Engineer: The target is the CRISPR-associated endonuclease Cas2 from Stenotrophomonas: MALFLVSYDIIEGNSYDAIIDELKRLGAVRTQRSTYFASVTTDSAPGFLQHLKKFVDPEDRLMVIKLTEKPAHTVGLKGTNAWLEEHFG

The starting design is a 94-residue minibinder: SRAMRRVRAYGEILVDQLLEPEMGDELTPEAKRQLRAIRRVYRRVIRRPDDRDLHEELAELMLQFIRDEAGLYFDEDFVESADEDLEDILERLR

Predicted complex (target, then binder):
Amino acid sequence: MALFLVSYDIIEGNSYDAIIDELKRLGAVRTQRSTYFASVTTDSAPGFLQHLKKFVDPEDRLMVIKLTEKPAHTVGLKGTNAWLEEHFG
Amino acid sequence: SRAMRRVRAYGEILVDQLLEPEMGDELTPEAKRQLRAIRRVYRRVIRRPDDRDLHEELAELMLQFIRDEAGLYFDEDFVESADEDLEDILERLR
């Protein structure tokens, strides 16, 4: 299992549904409007990115960063503090 | 005023983080109703940044949302700090 932050920027007019549904299926936690924390079996940020690309349109933007230390944050959506404690405690 | 700037910052957090299409069906009907009222007043506040009465109205709506619904969508530390901040802001605006 490896830990990632995923950020997406969906071009106006394109659908969010597929990427949100896939992140939910993976058990990812939304920490900001378009930013998720994920714990997944791959340990490859490029590999995880390649997987997620299937769920957005070609012009949409994705960023995946592998987390090797606890991120700092100011305002988190529900579940952010719990996820960070669980994985970085 | 600093109080008015802080009202606008809370408005941005609530509208930008929750009332956008990607949040979809996660909002309860009551949360949607309150956030839509907040957005309507927030947009007026942005157009009239020196209007003290509009900022007070926005702060009142947001404090109501913080107490009624925000715990479903934000972690408790934000909810508690926002409650305290908005009460202090309202005392200063009134």

How does it sit?

Analyst: On two patches. Binder Asp16, Gln17, Glu20, Glu22, Met23 and Glu26 meet the area around target Lys24, Arg30 and Arg33. Binder Ile13 and the stretch from Gly71 to Phe78 meet target Val75 through Asn81. All structures and outcomes here are computed, with no experimental measurement.

Engineer: Round one changes binder Leu19, a loop residue without steady target contact. Can L19D be regarded as beneficial?

Analyst: No, it is predicted to be detrimental. The binder has no reliable placement, which the old contacts don't explain.

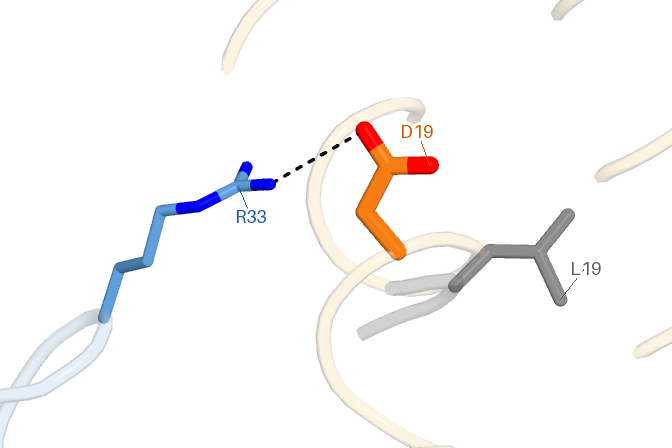
L19D near target Arg33, with the old side chain gray, the new one orange and the target blue. Each close-up shows one of several predicted models, with close polar atoms joined by dashes; only those that persist from model to model count as bonds in the text.

Engineer: Binder Met23 rests against target Arg30, and binder Tyr73 shares a backbone hydrogen bond with target Lys78. Should I expect M23D with Y73W to alter binding?

Analyst: Yes, for the worse, with no dependable pose. Aspartate may lose methionine's packing, or tryptophan may crowd the backbone pairing.

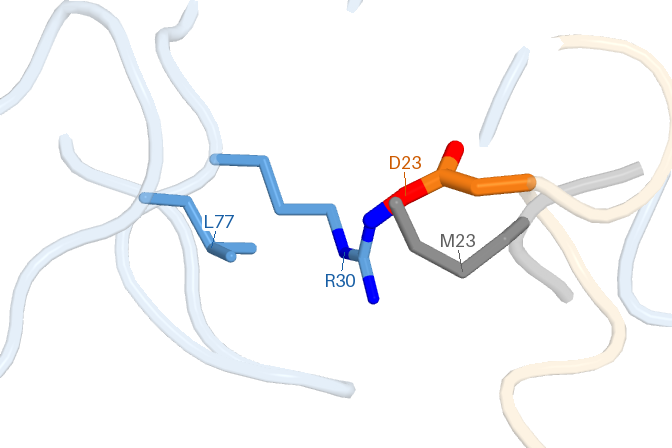
M23D with target Arg30 and Leu77.

Engineer: Binder Asp50 lies in a loop with no lasting target contact. Does D50G leave binding intact?

Analyst: Yes, predicted binding is essentially untouched. Glycine makes no contact either.

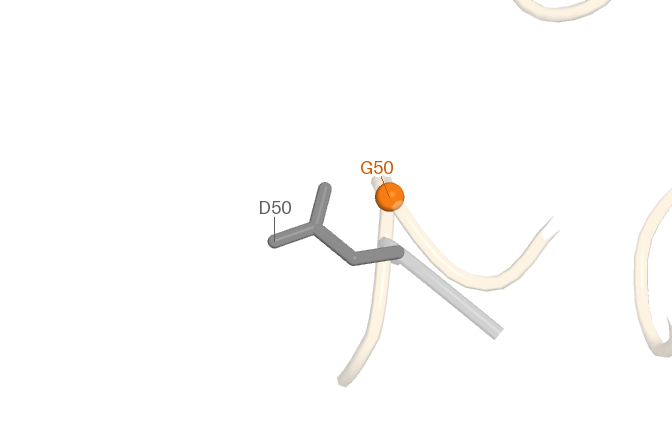
D50G, with no target residue close enough to draw.

Engineer: Now M23L, F74V and D75G. Binder Met23 meets target Arg30, binder Phe74 meets target Val75 and Leu77, and binder Asp75 hydrogen-bonds to target Gly76, Gly79, Thr80 and Asn81. Would the binder hold more firmly?

Analyst: No, far less firmly in the prediction, and its position is uncertain. Removing both an aromatic ring and a hydrogen-bonding carboxylate probably weakens the grip on that loop.

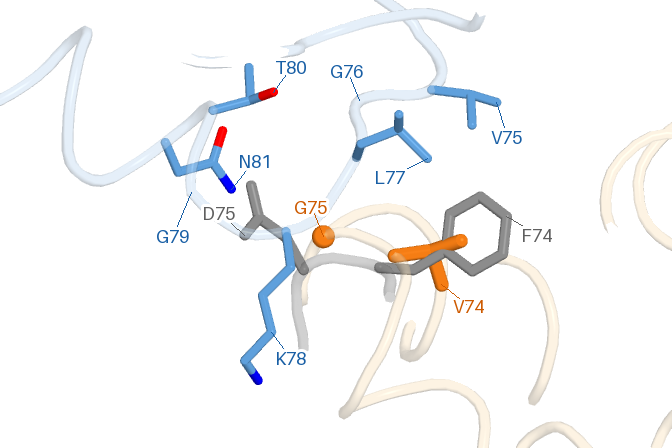
D75G and F74V beside target Val75 through Asn81.

Engineer: Binder Leu18 grazes target Leu77, and binder Tyr73 pairs with target Lys78's backbone. Any benefit from L18K with Y73F?

Analyst: None, the pair is a predicted liability, with no clear pose. Phenylalanine could keep a backbone bond, so lysine's charge or the missing hydroxyl may be responsible.

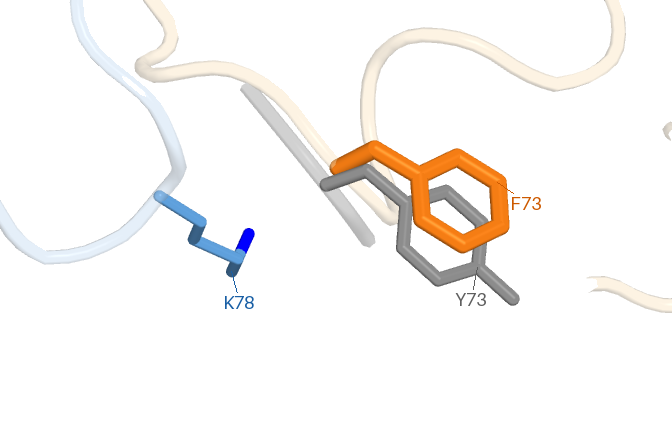
Y73F beside target Lys78.

Engineer: Can D75Y alone, at the center of that hydrogen-bond network, be regarded as beneficial?

Analyst: No, it is computed to be severely detrimental, leaving no trustworthy pose. A small carboxylate can accept several hydrogen bonds from backbone amides, which a bulky ring probably cannot reproduce.

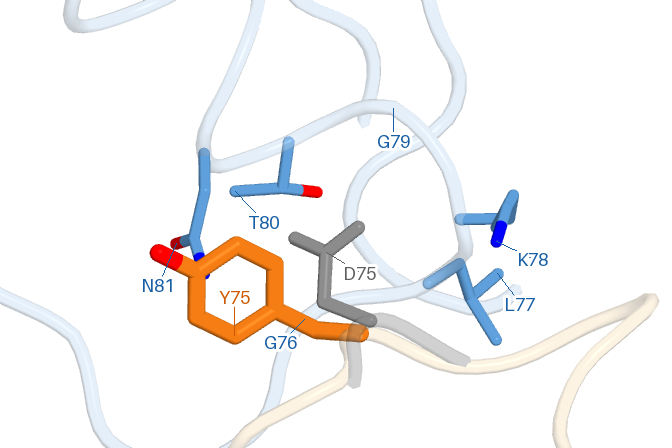
D75Y laid onto the earlier pose, beside target Gly76 through Asn81.

Engineer: Binder Asp53, in helix 4, has no steady target partner. Should I expect D53E to alter binding?

Analyst: Expect it to stay intact. Glutamate keeps the charge and finds no partner either.

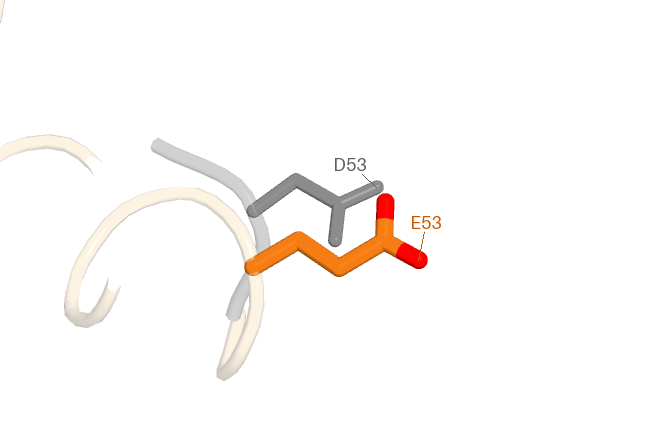
D53E, with no target residue in drawing range.

Engineer: Binder Glu26 forms salt bridges with target Lys24 and Arg30, binder Leu72 brushes target Lys78, and binder Phe74 covers target Val75 and Leu77. Do E26Q, L72M and F74Q leave binding intact?

Analyst: No, they greatly impair predicted binding, and the pose is unresolved. Losing a charge at one patch and a hydrophobic ring at the other could both matter.

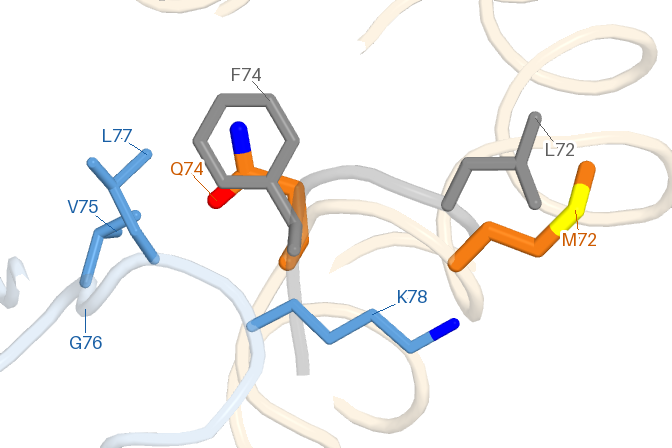
F74Q and L72M beside target Val75 through Lys78.

Engineer: Binder Asp68, in helix 4, makes no regular target contact. Would D68E give a firmer hold?

Analyst: No, the modelled hold is about as firm as before. The longer acid also stays clear of the target.

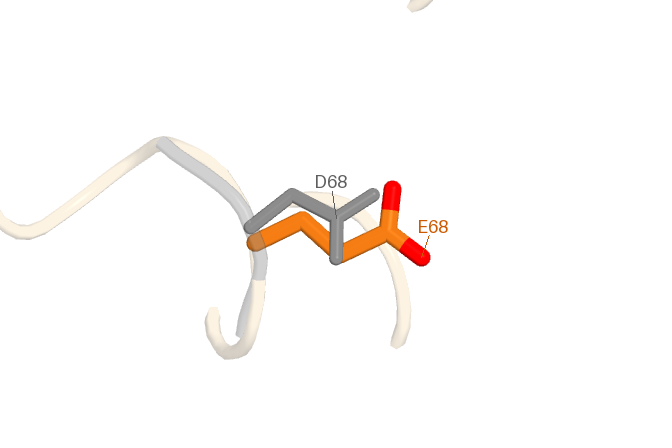
D68E, with no target residue near enough to show.

Engineer: Neither binder Val15, in helix 1, nor binder Asp53 steadily touches the target. Any benefit from V15L with D53E?

Analyst: Yes, a predicted benefit, and this becomes the current lead. Neither new residue contacts the target. D53E alone is neutral, which points toward V15L, perhaps because leucine suits a helix better than valine does.

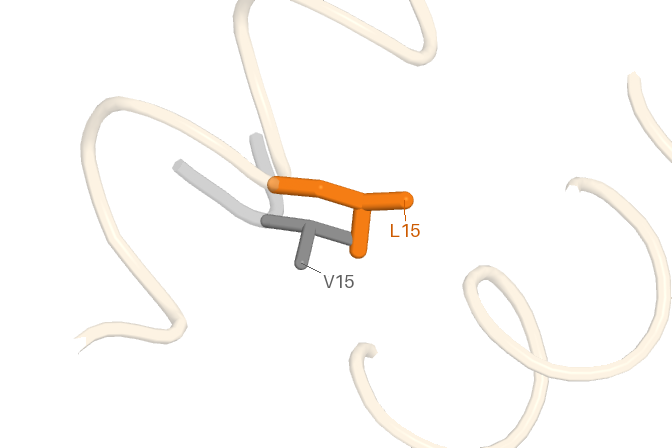
V15L, with no target residue close enough to draw.

Engineer: In that lead, binder Gln17 hydrogen-bonds to target Arg33's backbone, binder Glu20 leans on that arginine, and binder Glu26 pairs with target Lys24. Can Q17E, E20A and E26H be regarded as beneficial?

Analyst: No, together they are predicted to be detrimental, with no settled placement. Losing glutamine's hydrogen-bond donor or either acid may contribute.

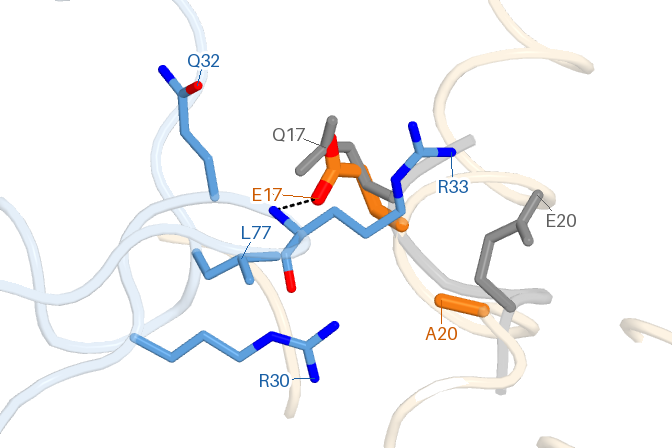
Q17E and E20A near target Arg30, Gln32, Arg33 and Leu77.

Engineer: Binder Ile13 touches target Val75, and binder Phe74 touches target Val75 and Leu77. Binder Glu22 lies against target Tyr16 and forms a salt bridge with target Arg33. Should I expect I13T, E22L and F74I to alter binding?

Analyst: Yes, much for the worse, without a credible pose. Leucine cannot form that salt bridge, and the smaller replacements probably cover target Val75 less well.

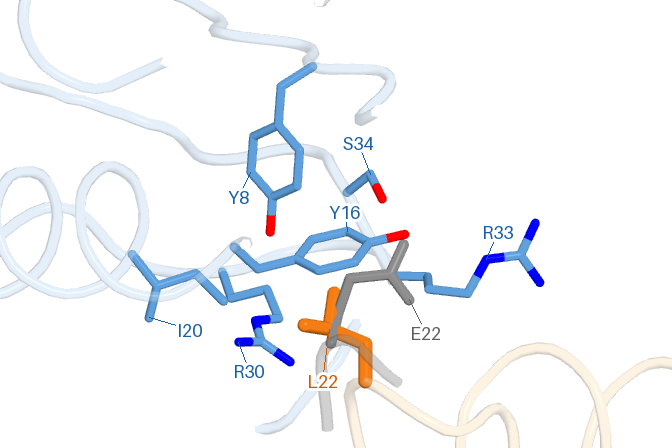
E22L among target Tyr8, Tyr16, Arg30, Arg33 and Ser34.

Engineer: Binder Glu22 and Phe74 have those same contacts, and binder Phe78 rests on target Val75. Do E22T, F74Y and F78Y leave binding intact?

Analyst: No, predicted binding suffers badly, and the arrangement is uncertain. Threonine lacks the charge, while added hydroxyls may suit the hydrophobic patch poorly.

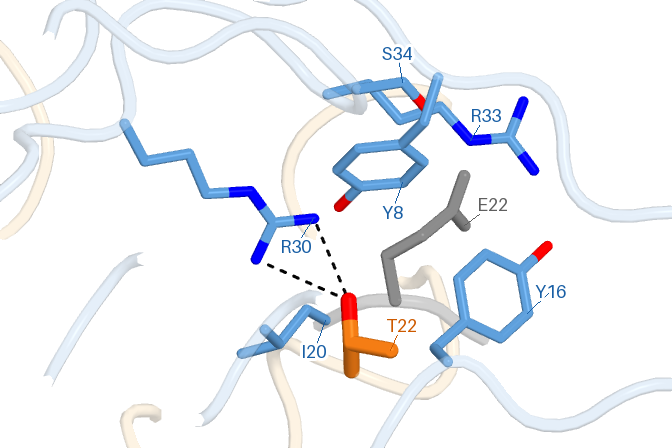
E22T among target Tyr8, Tyr16, Arg30, Arg33 and Ser34.

Engineer: Binder Gln17 bonds to target Arg33's backbone, and binder Leu18 skims target Leu77. Would Q17L with L18I hold more firmly?

Analyst: No, less firmly in the model. Binder Leu17 only brushes target Leu77, and binder Ile18 has no steady contact. Binder Asp16 loses its backbone bond to target Arg33, and binder Glu22 its packing and salt bridge there, so glutamine may help organize this patch.

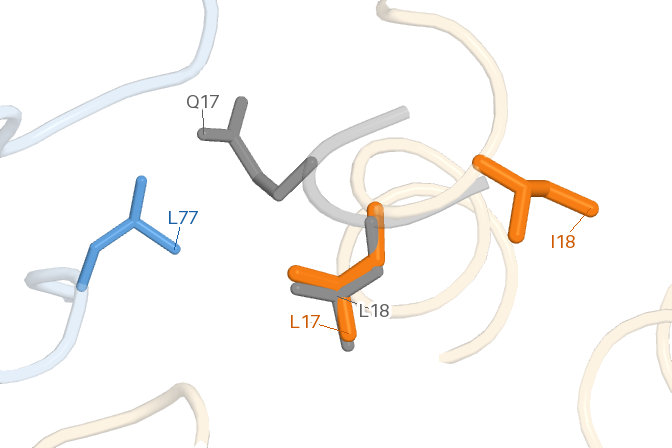
Q17L and L18I near target Leu77, with the old binder laid onto the new pose.

Engineer: Binder Asp16 holds target Arg33 by a salt bridge and a backbone bond, binder Pro21 grazes target Tyr16, and binder Tyr73 pairs with target Lys78. Any benefit from D16N, P21R and Y73R?

Analyst: None, they are a major predicted liability, with no reliable docking. Removing an acid and adding two arginines probably clashes with this positively charged surface.

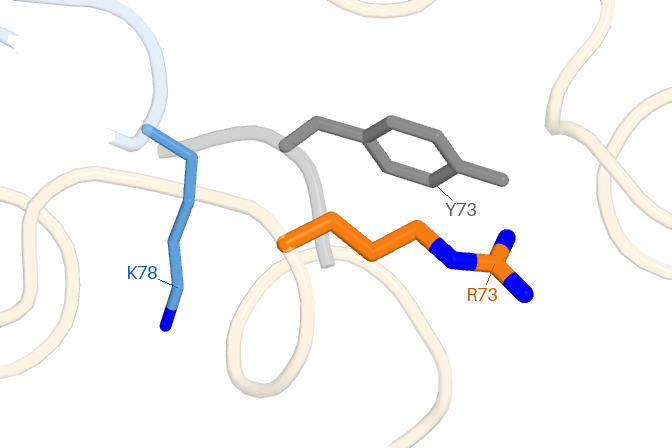
Y73R laid onto the earlier pose, beside target Lys78.

Engineer: Binder Gln17 bonds to target Arg33, and binder Glu26 pairs with target Lys24. Can Q17R with E26D be regarded as beneficial?

Analyst: No, it is computed to be strongly detrimental, and the pose is in doubt. Arginine may repel target Arg33, and aspartate may fall short of the lysine.

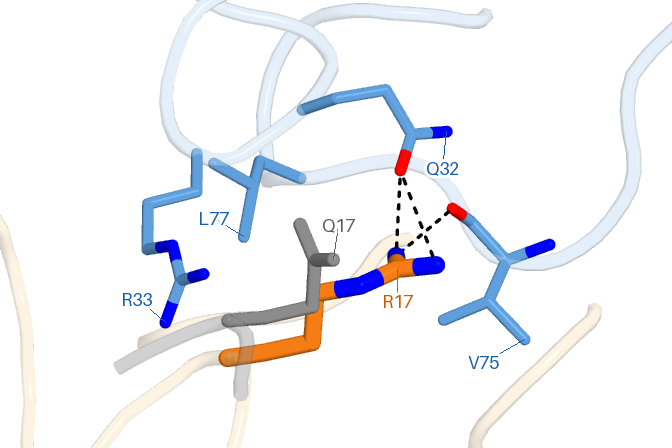
Q17R near target Gln32, Arg33, Val75 and Leu77.

Engineer: Binder Leu19 still lacks steady target contact. Should I expect L19D to alter binding in the current lead?

Analyst: Yes, much for the better, and it is carried forward. Binder Asp19 packs against target Arg33, while binder Glu20 loses that contact. Binder Glu22 gains a hydrogen bond to target Tyr8 and a salt bridge with target Arg30. The same change hurts the starting design, so its value seems to depend on V15L and D53E, though the contacts don't show why.

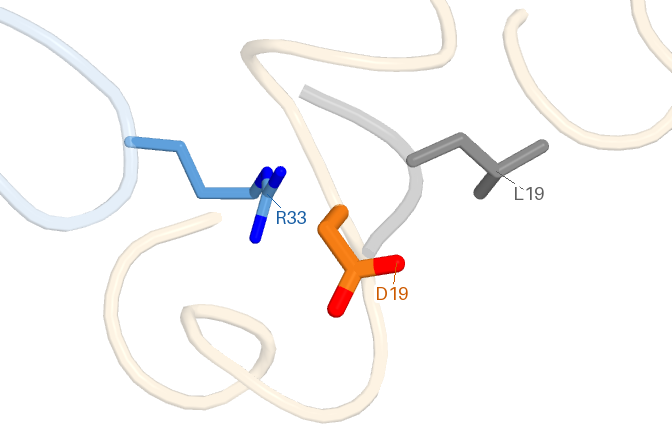
L19D beside target Arg33.

Engineer: Binder Pro21 lightly touches target Tyr16, while binder Asp50 and Glu76 have no steady target partners. Do P21N, D50G and E76D leave binding intact?

Analyst: Yes, and they improve predicted binding, so all three stay. Binder Asn21 still grazes target Tyr16, binder Gly50 makes no contact, and binder Asp76 forms a salt bridge with target Lys78. That bridge is a plausible reason, but E76D is never tested alone.

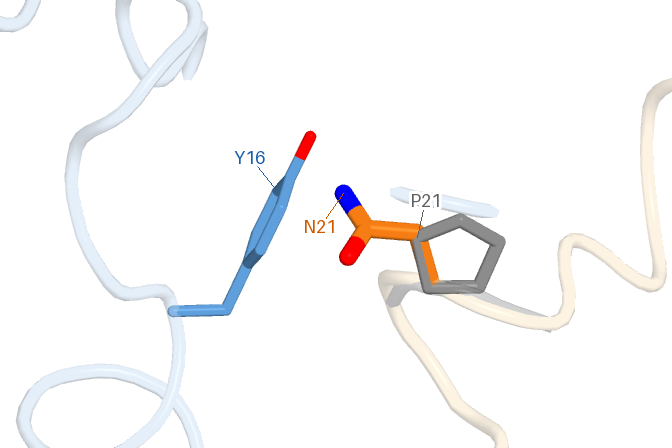
P21N beside target Tyr16.

Engineer: Which design is best overall?

Analyst: This one, with V15L, L19D, P21N, D50G, D53E and E76D: SRAMRRVRAYGEILLDQLDENEMGDELTPEAKRQLRAIRRVYRRVIRRPGDRELHEELAELMLQFIRDEAGLYFDDDFVESADEDLEDILERLR

Its predicted binding is far better than the start's, and its interface is modelled with confidence.

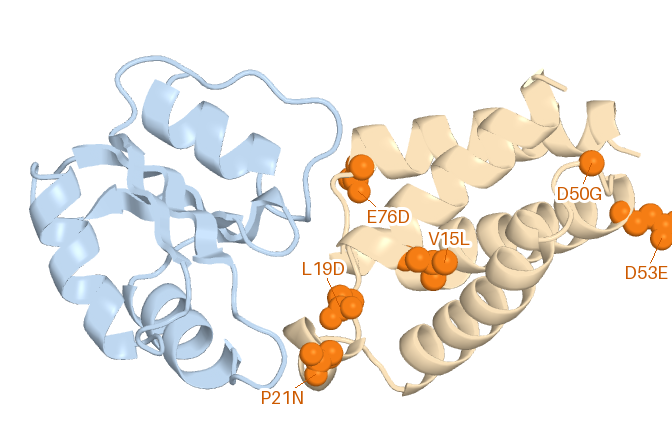
The final complex, with the target pale blue, the binder pale orange and changed side chains as orange spheres.

Engineer: What does this target want from a binder?

Analyst: The predictions favor acids at binder positions 16, 22 and 26 facing target Lys24, Arg30 and Arg33, with binder Gln17 bonding to the backbone and Met23 packing alongside. Binder Asp19 helps only in the design carrying Leu15 and Glu53.

At the target's loop, they favor binder Ile13, Phe74 and Phe78 over the hydrophobic side chains, backbone bonds from binder Gly71 and Tyr73, and small acids at binder positions 75 to 77. Asp75 has the clearest individual support, since most other evidence comes from grouped changes.

They disfavor adding positive charge, removing those acids, putting bulk at binder position 75, and making the phenylalanines smaller or more polar.